# A helical minibinder against a Lidleunavirus tail protein

Target, the tail protein or possibly one domain of it: MAVAEDIQQDIVAWILEHKSNPLFLNELDEEQVYSYGVPRNVNGNKLNKIIILIREIAIQPNLYGSNQAQEEVATAQVQFFYPNESDVSPLTDDDGSPVYYDYYRDIEKPILDYLHEKKGWSRTLGGGHDLAPDTEQIYSTYHIHTSINYL

Starting binder, 81 residues: SLAEEVRRAVDAFMERVPPAYRGAAERAWEAAKASDEVEFIRRVKELLVAIVKETRKASLRRTANEIYNQLLDLEEELRRQ

The site combined loops and helices of the target. One loop presented Asn21, Pro22, Leu23 and Leu25, another presented Leu91, Thr92 and Asp94, and a helix contributed Arg105 and Asp106. The binder met them mainly with its fourth helix, while Val49 and Val52 of its third rested on target Leu23.

All structures and outcomes here were computed, and none was tested experimentally. Each trial was built on and compared with the reference, the best design up to that point. Swaps always refer to the binder.

## Trial 1: R62N and N65Q

Binder Arg62 formed a salt bridge with target Asp106 but lay near the like charge of Arg105. Binder Asn65 hydrogen-bonded to target Asn21 and touched Leu23. The predicted effect of swapping both was negative, and the variant could not be placed reliably. Losing the bridge or lengthening the amide at 65 may have been responsible.

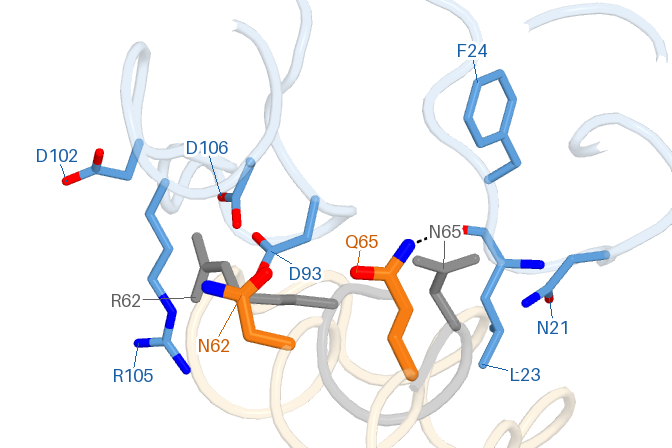
R62N and N65Q near target Asn21, Leu23, Arg105 and Asp106, with old side chains gray, new ones orange and target residues blue. Each close-up shows one of several predicted models, with close polar atoms joined by dashes; some don't hold up in repeat predictions, and the text doesn't count them.

## Trial 2: A58E and A64L

Binder Ala58 sat against target Leu91, its backbone hydrogen-bonded to that of Thr92, while Ala64 grazed Leu23. The modelled interface deteriorated, with no dependable pose. A carboxylate would plausibly be ill suited to a close fit against leucine.

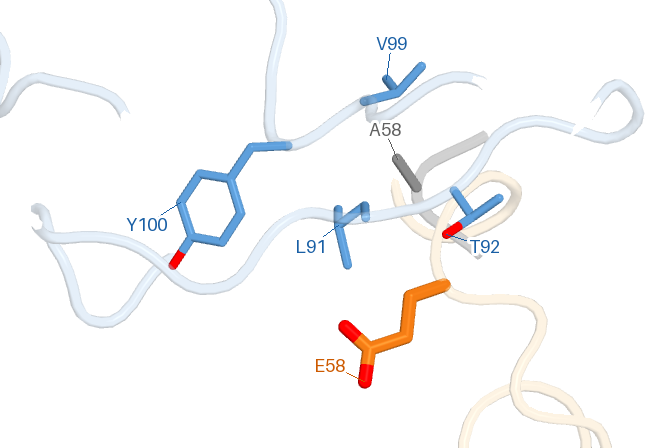
A58E beside target Leu91, Thr92 and Val99.

## Trial 3: S59Q and R62Q

These swaps replaced binder Ser59, a hydrogen-bond partner of target Asp94, and Arg62, the bridge to Asp106. The variant was predicted to bind worse, and its position was uncertain. Glutamine can hydrogen-bond, but its reach and neutrality may have suited neither original contact.

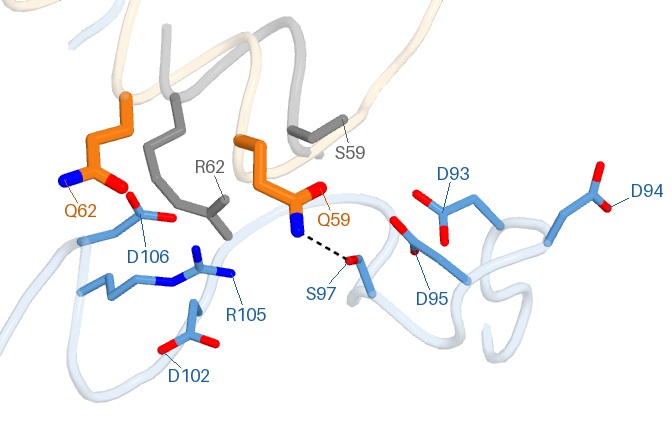
S59Q and R62Q near target Asp94, Arg105 and Asp106.

## Trial 4: K57R and R62M

Binder Lys57, in the loop before helix 4, only brushed target Thr92, whereas Arg62 lay against Arg105 and Asp106. The predicted effect was negative, and no clear binding mode emerged. Methionine removed the repulsion with Arg105 but offered Asp106 no polar partner, perhaps a poor trade.

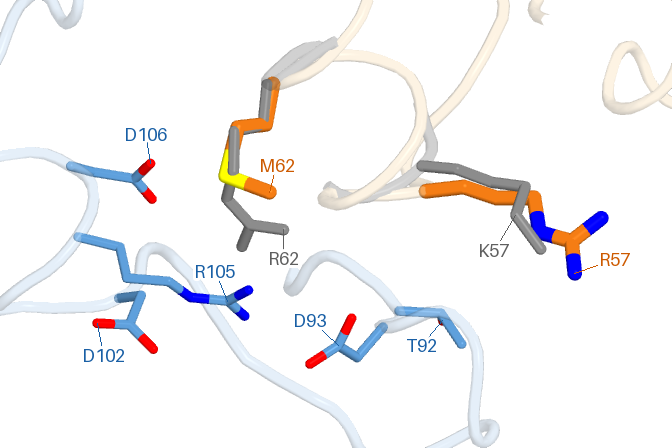
K57R and R62M overlaid on the reference pose, near target Thr92, Arg105 and Asp106.

## Trial 5: L48W and R61Y

Binder Leu48 lay at the edge of target Leu23. Binder Arg61 hydrogen-bonded to the Leu23 backbone, touched Leu25 and paired with Asp106. With aromatics at both positions, the modelled interface deteriorated and the placement became unreliable. Tryptophan's bulk or the loss of arginine's polar contacts could account for this.

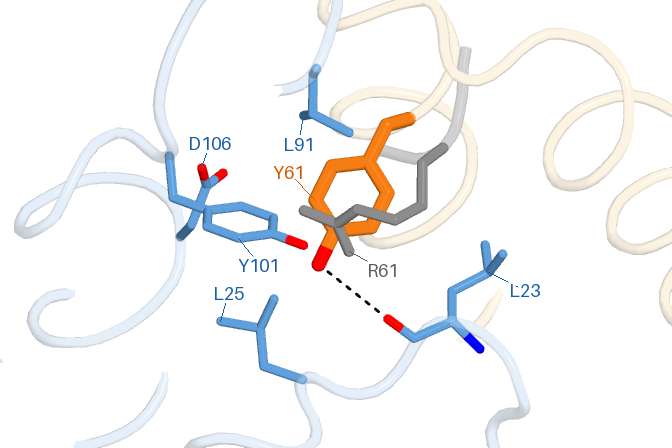
R61Y among target Leu23, Leu25, Leu91 and Asp106.

## Trial 6: R56G, R62T and N65S

Arg56 in the binder's loop skimmed target Ser89, Leu91 and Thr92. Binder Arg62 bridged to Asp106, and Asn65 bonded to Asn21. The triple variant was predicted to bind better and became the reference.

Gly56 made a backbone hydrogen bond with target Thr92. Thr62 hydrogen-bonded to Asp106 and still lay against Arg105, while Ser65 held Asn21 and touched Leu23. Binder Thr63 gained a bond to Arg105, although Ser59 lost Asp94 and Arg61 lost its contacts with Leu23 and Leu25. Threonine probably satisfied Asp106 without repelling Arg105, and glycine may have let the loop approach, but no swap was tested alone.

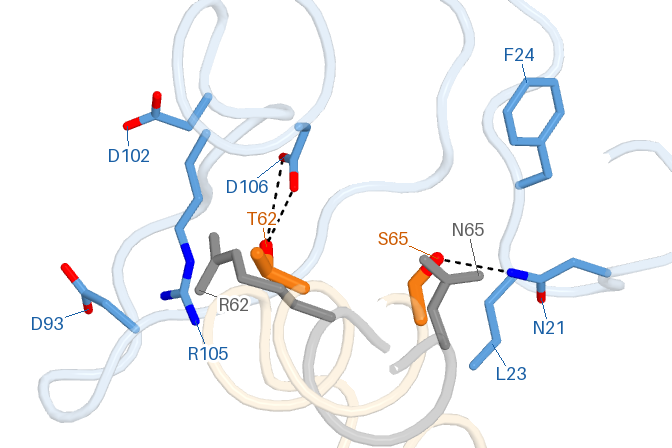
R62T and N65S near target Asn21, Leu23, Arg105 and Asp106.

## Trial 7: A58I and E66F

Binder Ala58 now touched target Val99 as well as Leu91, and Glu66 formed a salt bridge with Arg105. The predicted effect was strongly negative, leaving no trustworthy pose. Isoleucine may have crowded the backbone contact with Thr92, and phenylalanine could not supply the charge pair.

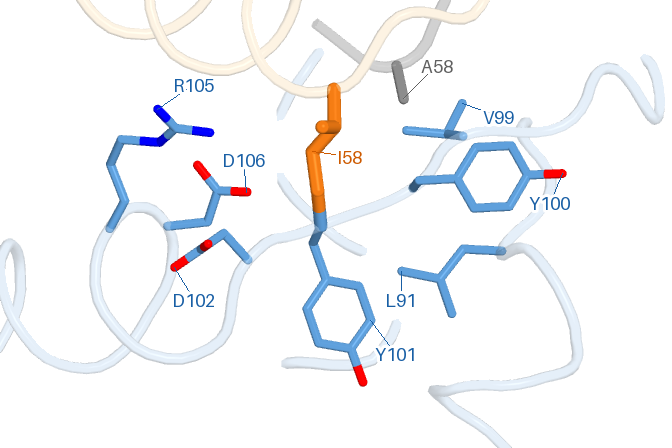
A58I near target Leu91, Val99 and Tyr101.

## Trial 8: A58N, R61Q and E66L

Binder Ala58 and Arg61 both leaned on target Leu91, with Arg61 paired to Asp106 and Glu66 to Arg105. This variant was predicted to bind far worse and could not be docked with confidence. Neutralizing the charges while enlarging residue 58 offered several possible causes.

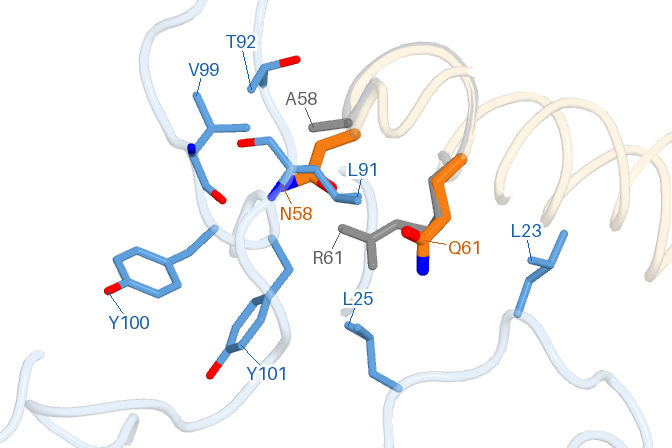
A58N and R61Q overlaid on the reference pose, near target Leu23, Leu25, Leu91 and Val99.

## Trial 9: K57R and Y68E

In this reference, binder Lys57 paired with target Asp94, and Tyr68 covered Asn21 and Pro22. The modelled interface deteriorated sharply, and the pose was unresolved. Since arginine kept the charge at 57, the lost ring seemed the likelier cause: aromatics pack well on proline. However, K57R had also been part of the setback in trial 4.

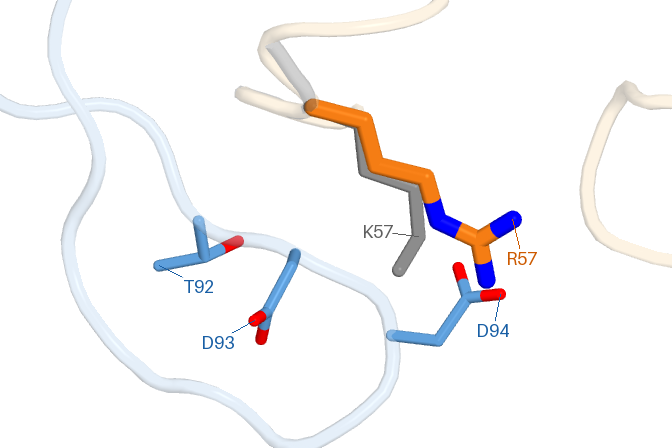
K57R overlaid on the reference pose, beside target Thr92, Asp93 and Asp94.

## Trial 10: A64E and L72M

Both binder residues made only glancing contacts, Ala64 with target Leu23 and Leu72 with Glu17, Ser20 and Asn21. The predicted effect was heavily negative, with no credible placement. Such light contacts did not explain the loss, although trial 2 had also enlarged residue 64.

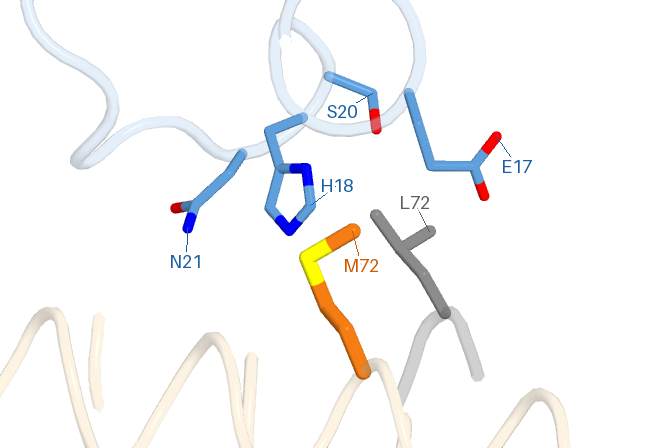
L72M near target Glu17, His18, Ser20 and Asn21.

## Trial 11: A58V and S65M

Binder Ala58 fitted against target Leu91 and Val99, and Ser65 hydrogen-bonded to Asn21. The variant was predicted to bind much worse, and its orientation remained in doubt. Methionine lacked serine's hydroxyl, and even valine may have been too large at 58.

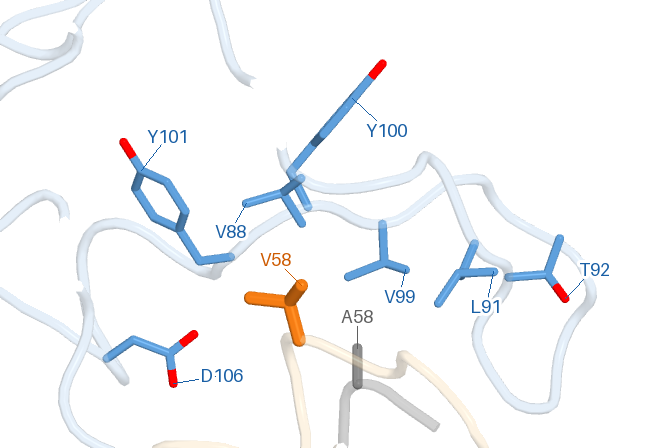
A58V beside target Leu91, Thr92 and Val99.

## Trial 12: S65N and N69S

Binder Ser65 and Asn69 both hydrogen-bonded to target Asn21, with Ser65 also touching Leu23 and Asn69 touching His18. The modelled interface improved greatly, and this design became the reference.

The restored Asn65 bonded to target Asn21, while Ser69 now hydrogen-bonded to His18. Binder Tyr68 gained packing and a hydrogen bond at the Ser20 backbone, and Val49 reached Pro22, though Thr63 let go of Arg105. Giving positions 65 and 69 separate partners may have seated the helix more closely, but the gain belonged to the pair.

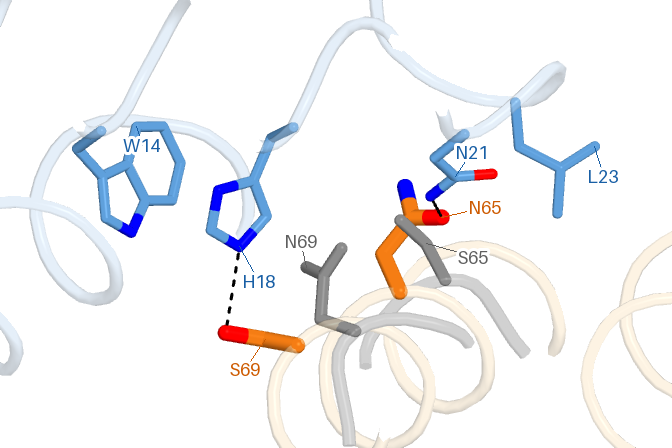
S65N and N69S near target Trp14, His18, Asn21 and Leu23.

## Trial 13: N65K and L72N

Binder Asn65 held target Asn21, and Leu72 now rested on Glu17 and His18. The predicted effect was severely negative, and no convincing complex formed in the model. Lysine, like glutamine and methionine before it, may have been too long at 65, while asparagine offered less nonpolar surface at 72.

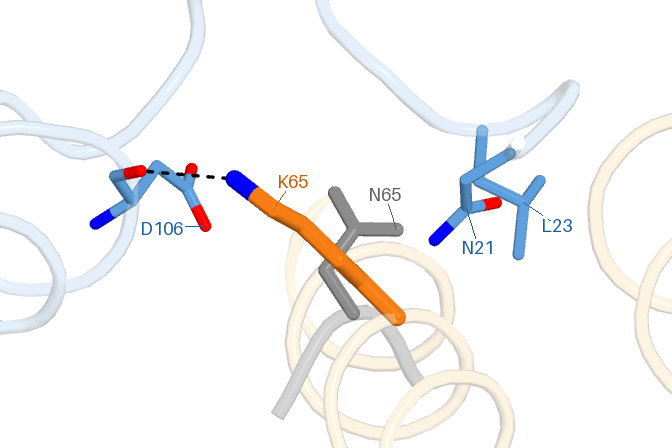
N65K near target Asn21, Leu23 and Asp106.

## Trial 14: L48K and G56F

Binder Leu48 was marginally in contact with target Leu23, and the Gly56 backbone hydrogen-bonded to Thr92. The modelled interface deteriorated badly, without a settled pose. Phenylalanine may have disturbed the loop's close approach, or lysine the binder's own packing.

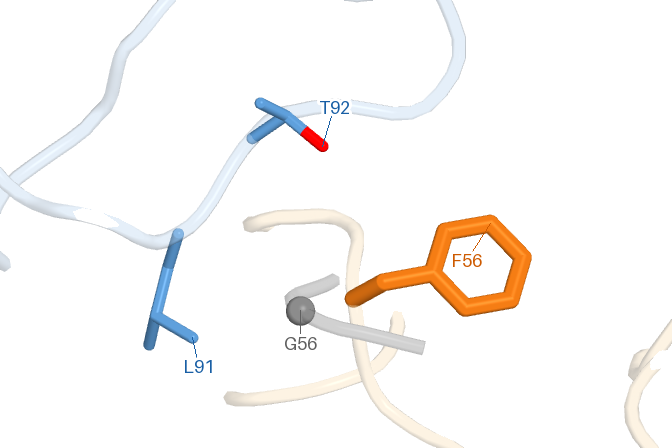
G56F overlaid on the reference pose, beside target Leu91 and Thr92.

## Trial 15: K53R and R61F

Binder Lys53 lay on target Leu23. Binder Arg61 touched Leu91 and hydrogen-bonded to the Tyr100 backbone, but no longer paired with Asp106. The variant was predicted to bind better and took over as the reference.

Phe61 nestled against target Leu25, Leu91 and Asp106, whereas Arg53 merely skirted Pro22 and Leu23. A nonpolar ring between leucines was the likelier source of the gain, though it was not isolated. Tyrosine in trial 5 had differed in carrying a hydroxyl, accompanying L48W and displacing a salt bridge.

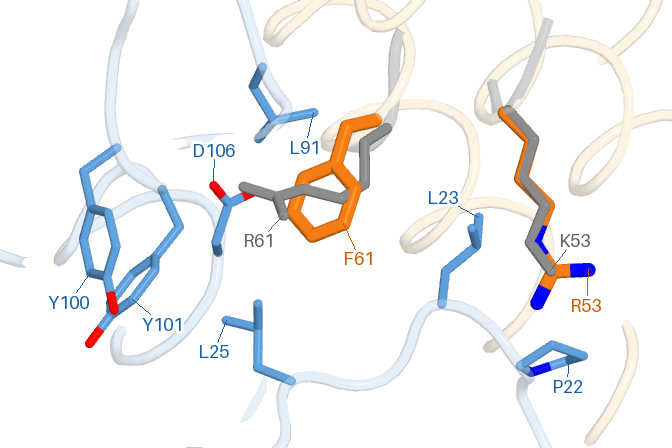
K53R and R61F among target Pro22, Leu23, Leu25, Leu91 and Asp106.

## Trial 16: R53V and A58N

Binder Arg53 lightly touched target Pro22 and Leu23, while Ala58 packed against Leu91 and shared a backbone hydrogen bond with Thr92. The predicted effect was strongly negative.

Val53 only grazed target Leu23. Asn58 contacted Leu91 and Val99 but lacked the Thr92 bond. Binder Lys57 also lost its bond to the Asp93 backbone, although Phe61 gained Leu23. The larger residue at 58 probably pushed the loops apart, consistent with every other variant there, but R53V may have contributed.

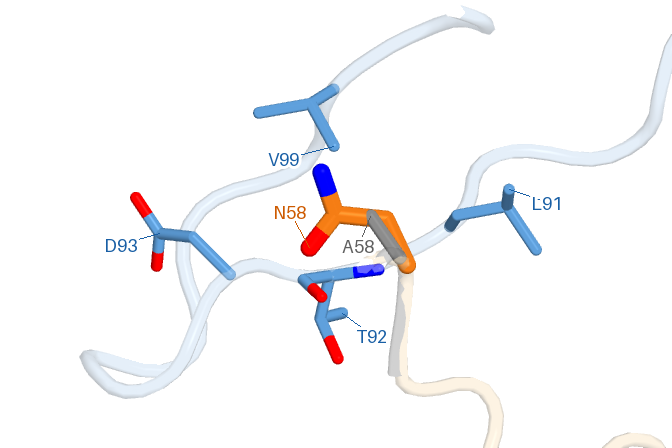
A58N beside target Leu91, Thr92, Asp93 and Val99.

## The resulting design

The best design came from trial 15 and carried K53R, R56G, R61F, R62T and N69S, with position 65 back at asparagine. It was predicted to bind far better than the start, with a confidently modelled interface.

Final binder: SLAEEVRRAVDAFMERVPPAYRGAAERAWEAAKASDEVEFIRRVKELLVAIVRETGKASLFTTANEIYSQLLDLEEELRRQ

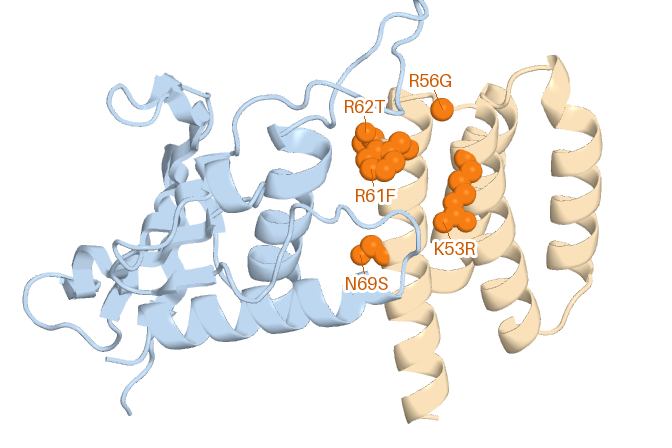
The final complex, with the target pale blue, the binder pale orange and side chains that differ from the start as orange spheres.

## What this target wants

The predictions favored a close backbone approach to target Thr92, with binder Gly56 and Ala58, and Lys57 bonded to the Asp93 backbone. They favored nonpolar cover for the target's leucines: Phe61 on Leu25 and Leu91, and Val49 and Val52 on Leu23. Binder Tyr68 spanned target Ser20 to Pro22, and Leu72 rested on Glu17 and His18.

At the polar sites, short hydrogen-bonding side chains were preferred: binder Thr62 for target Asp106, Asn65 for Asn21 and Ser69 for His18. Binder Glu66 and Asp73 complemented target Arg105 and Lys118, although Asp73 also lay near the like charge of Glu17.

The predictions argued against anything larger than alanine at 58 or 64, long side chains at 65, bulk at 56, and giving up the acid at 66 or the ring at 68. Because swaps always came in combination, these preferences remain inferences, best supported at 58 and 65, where several replacements pointed the same way.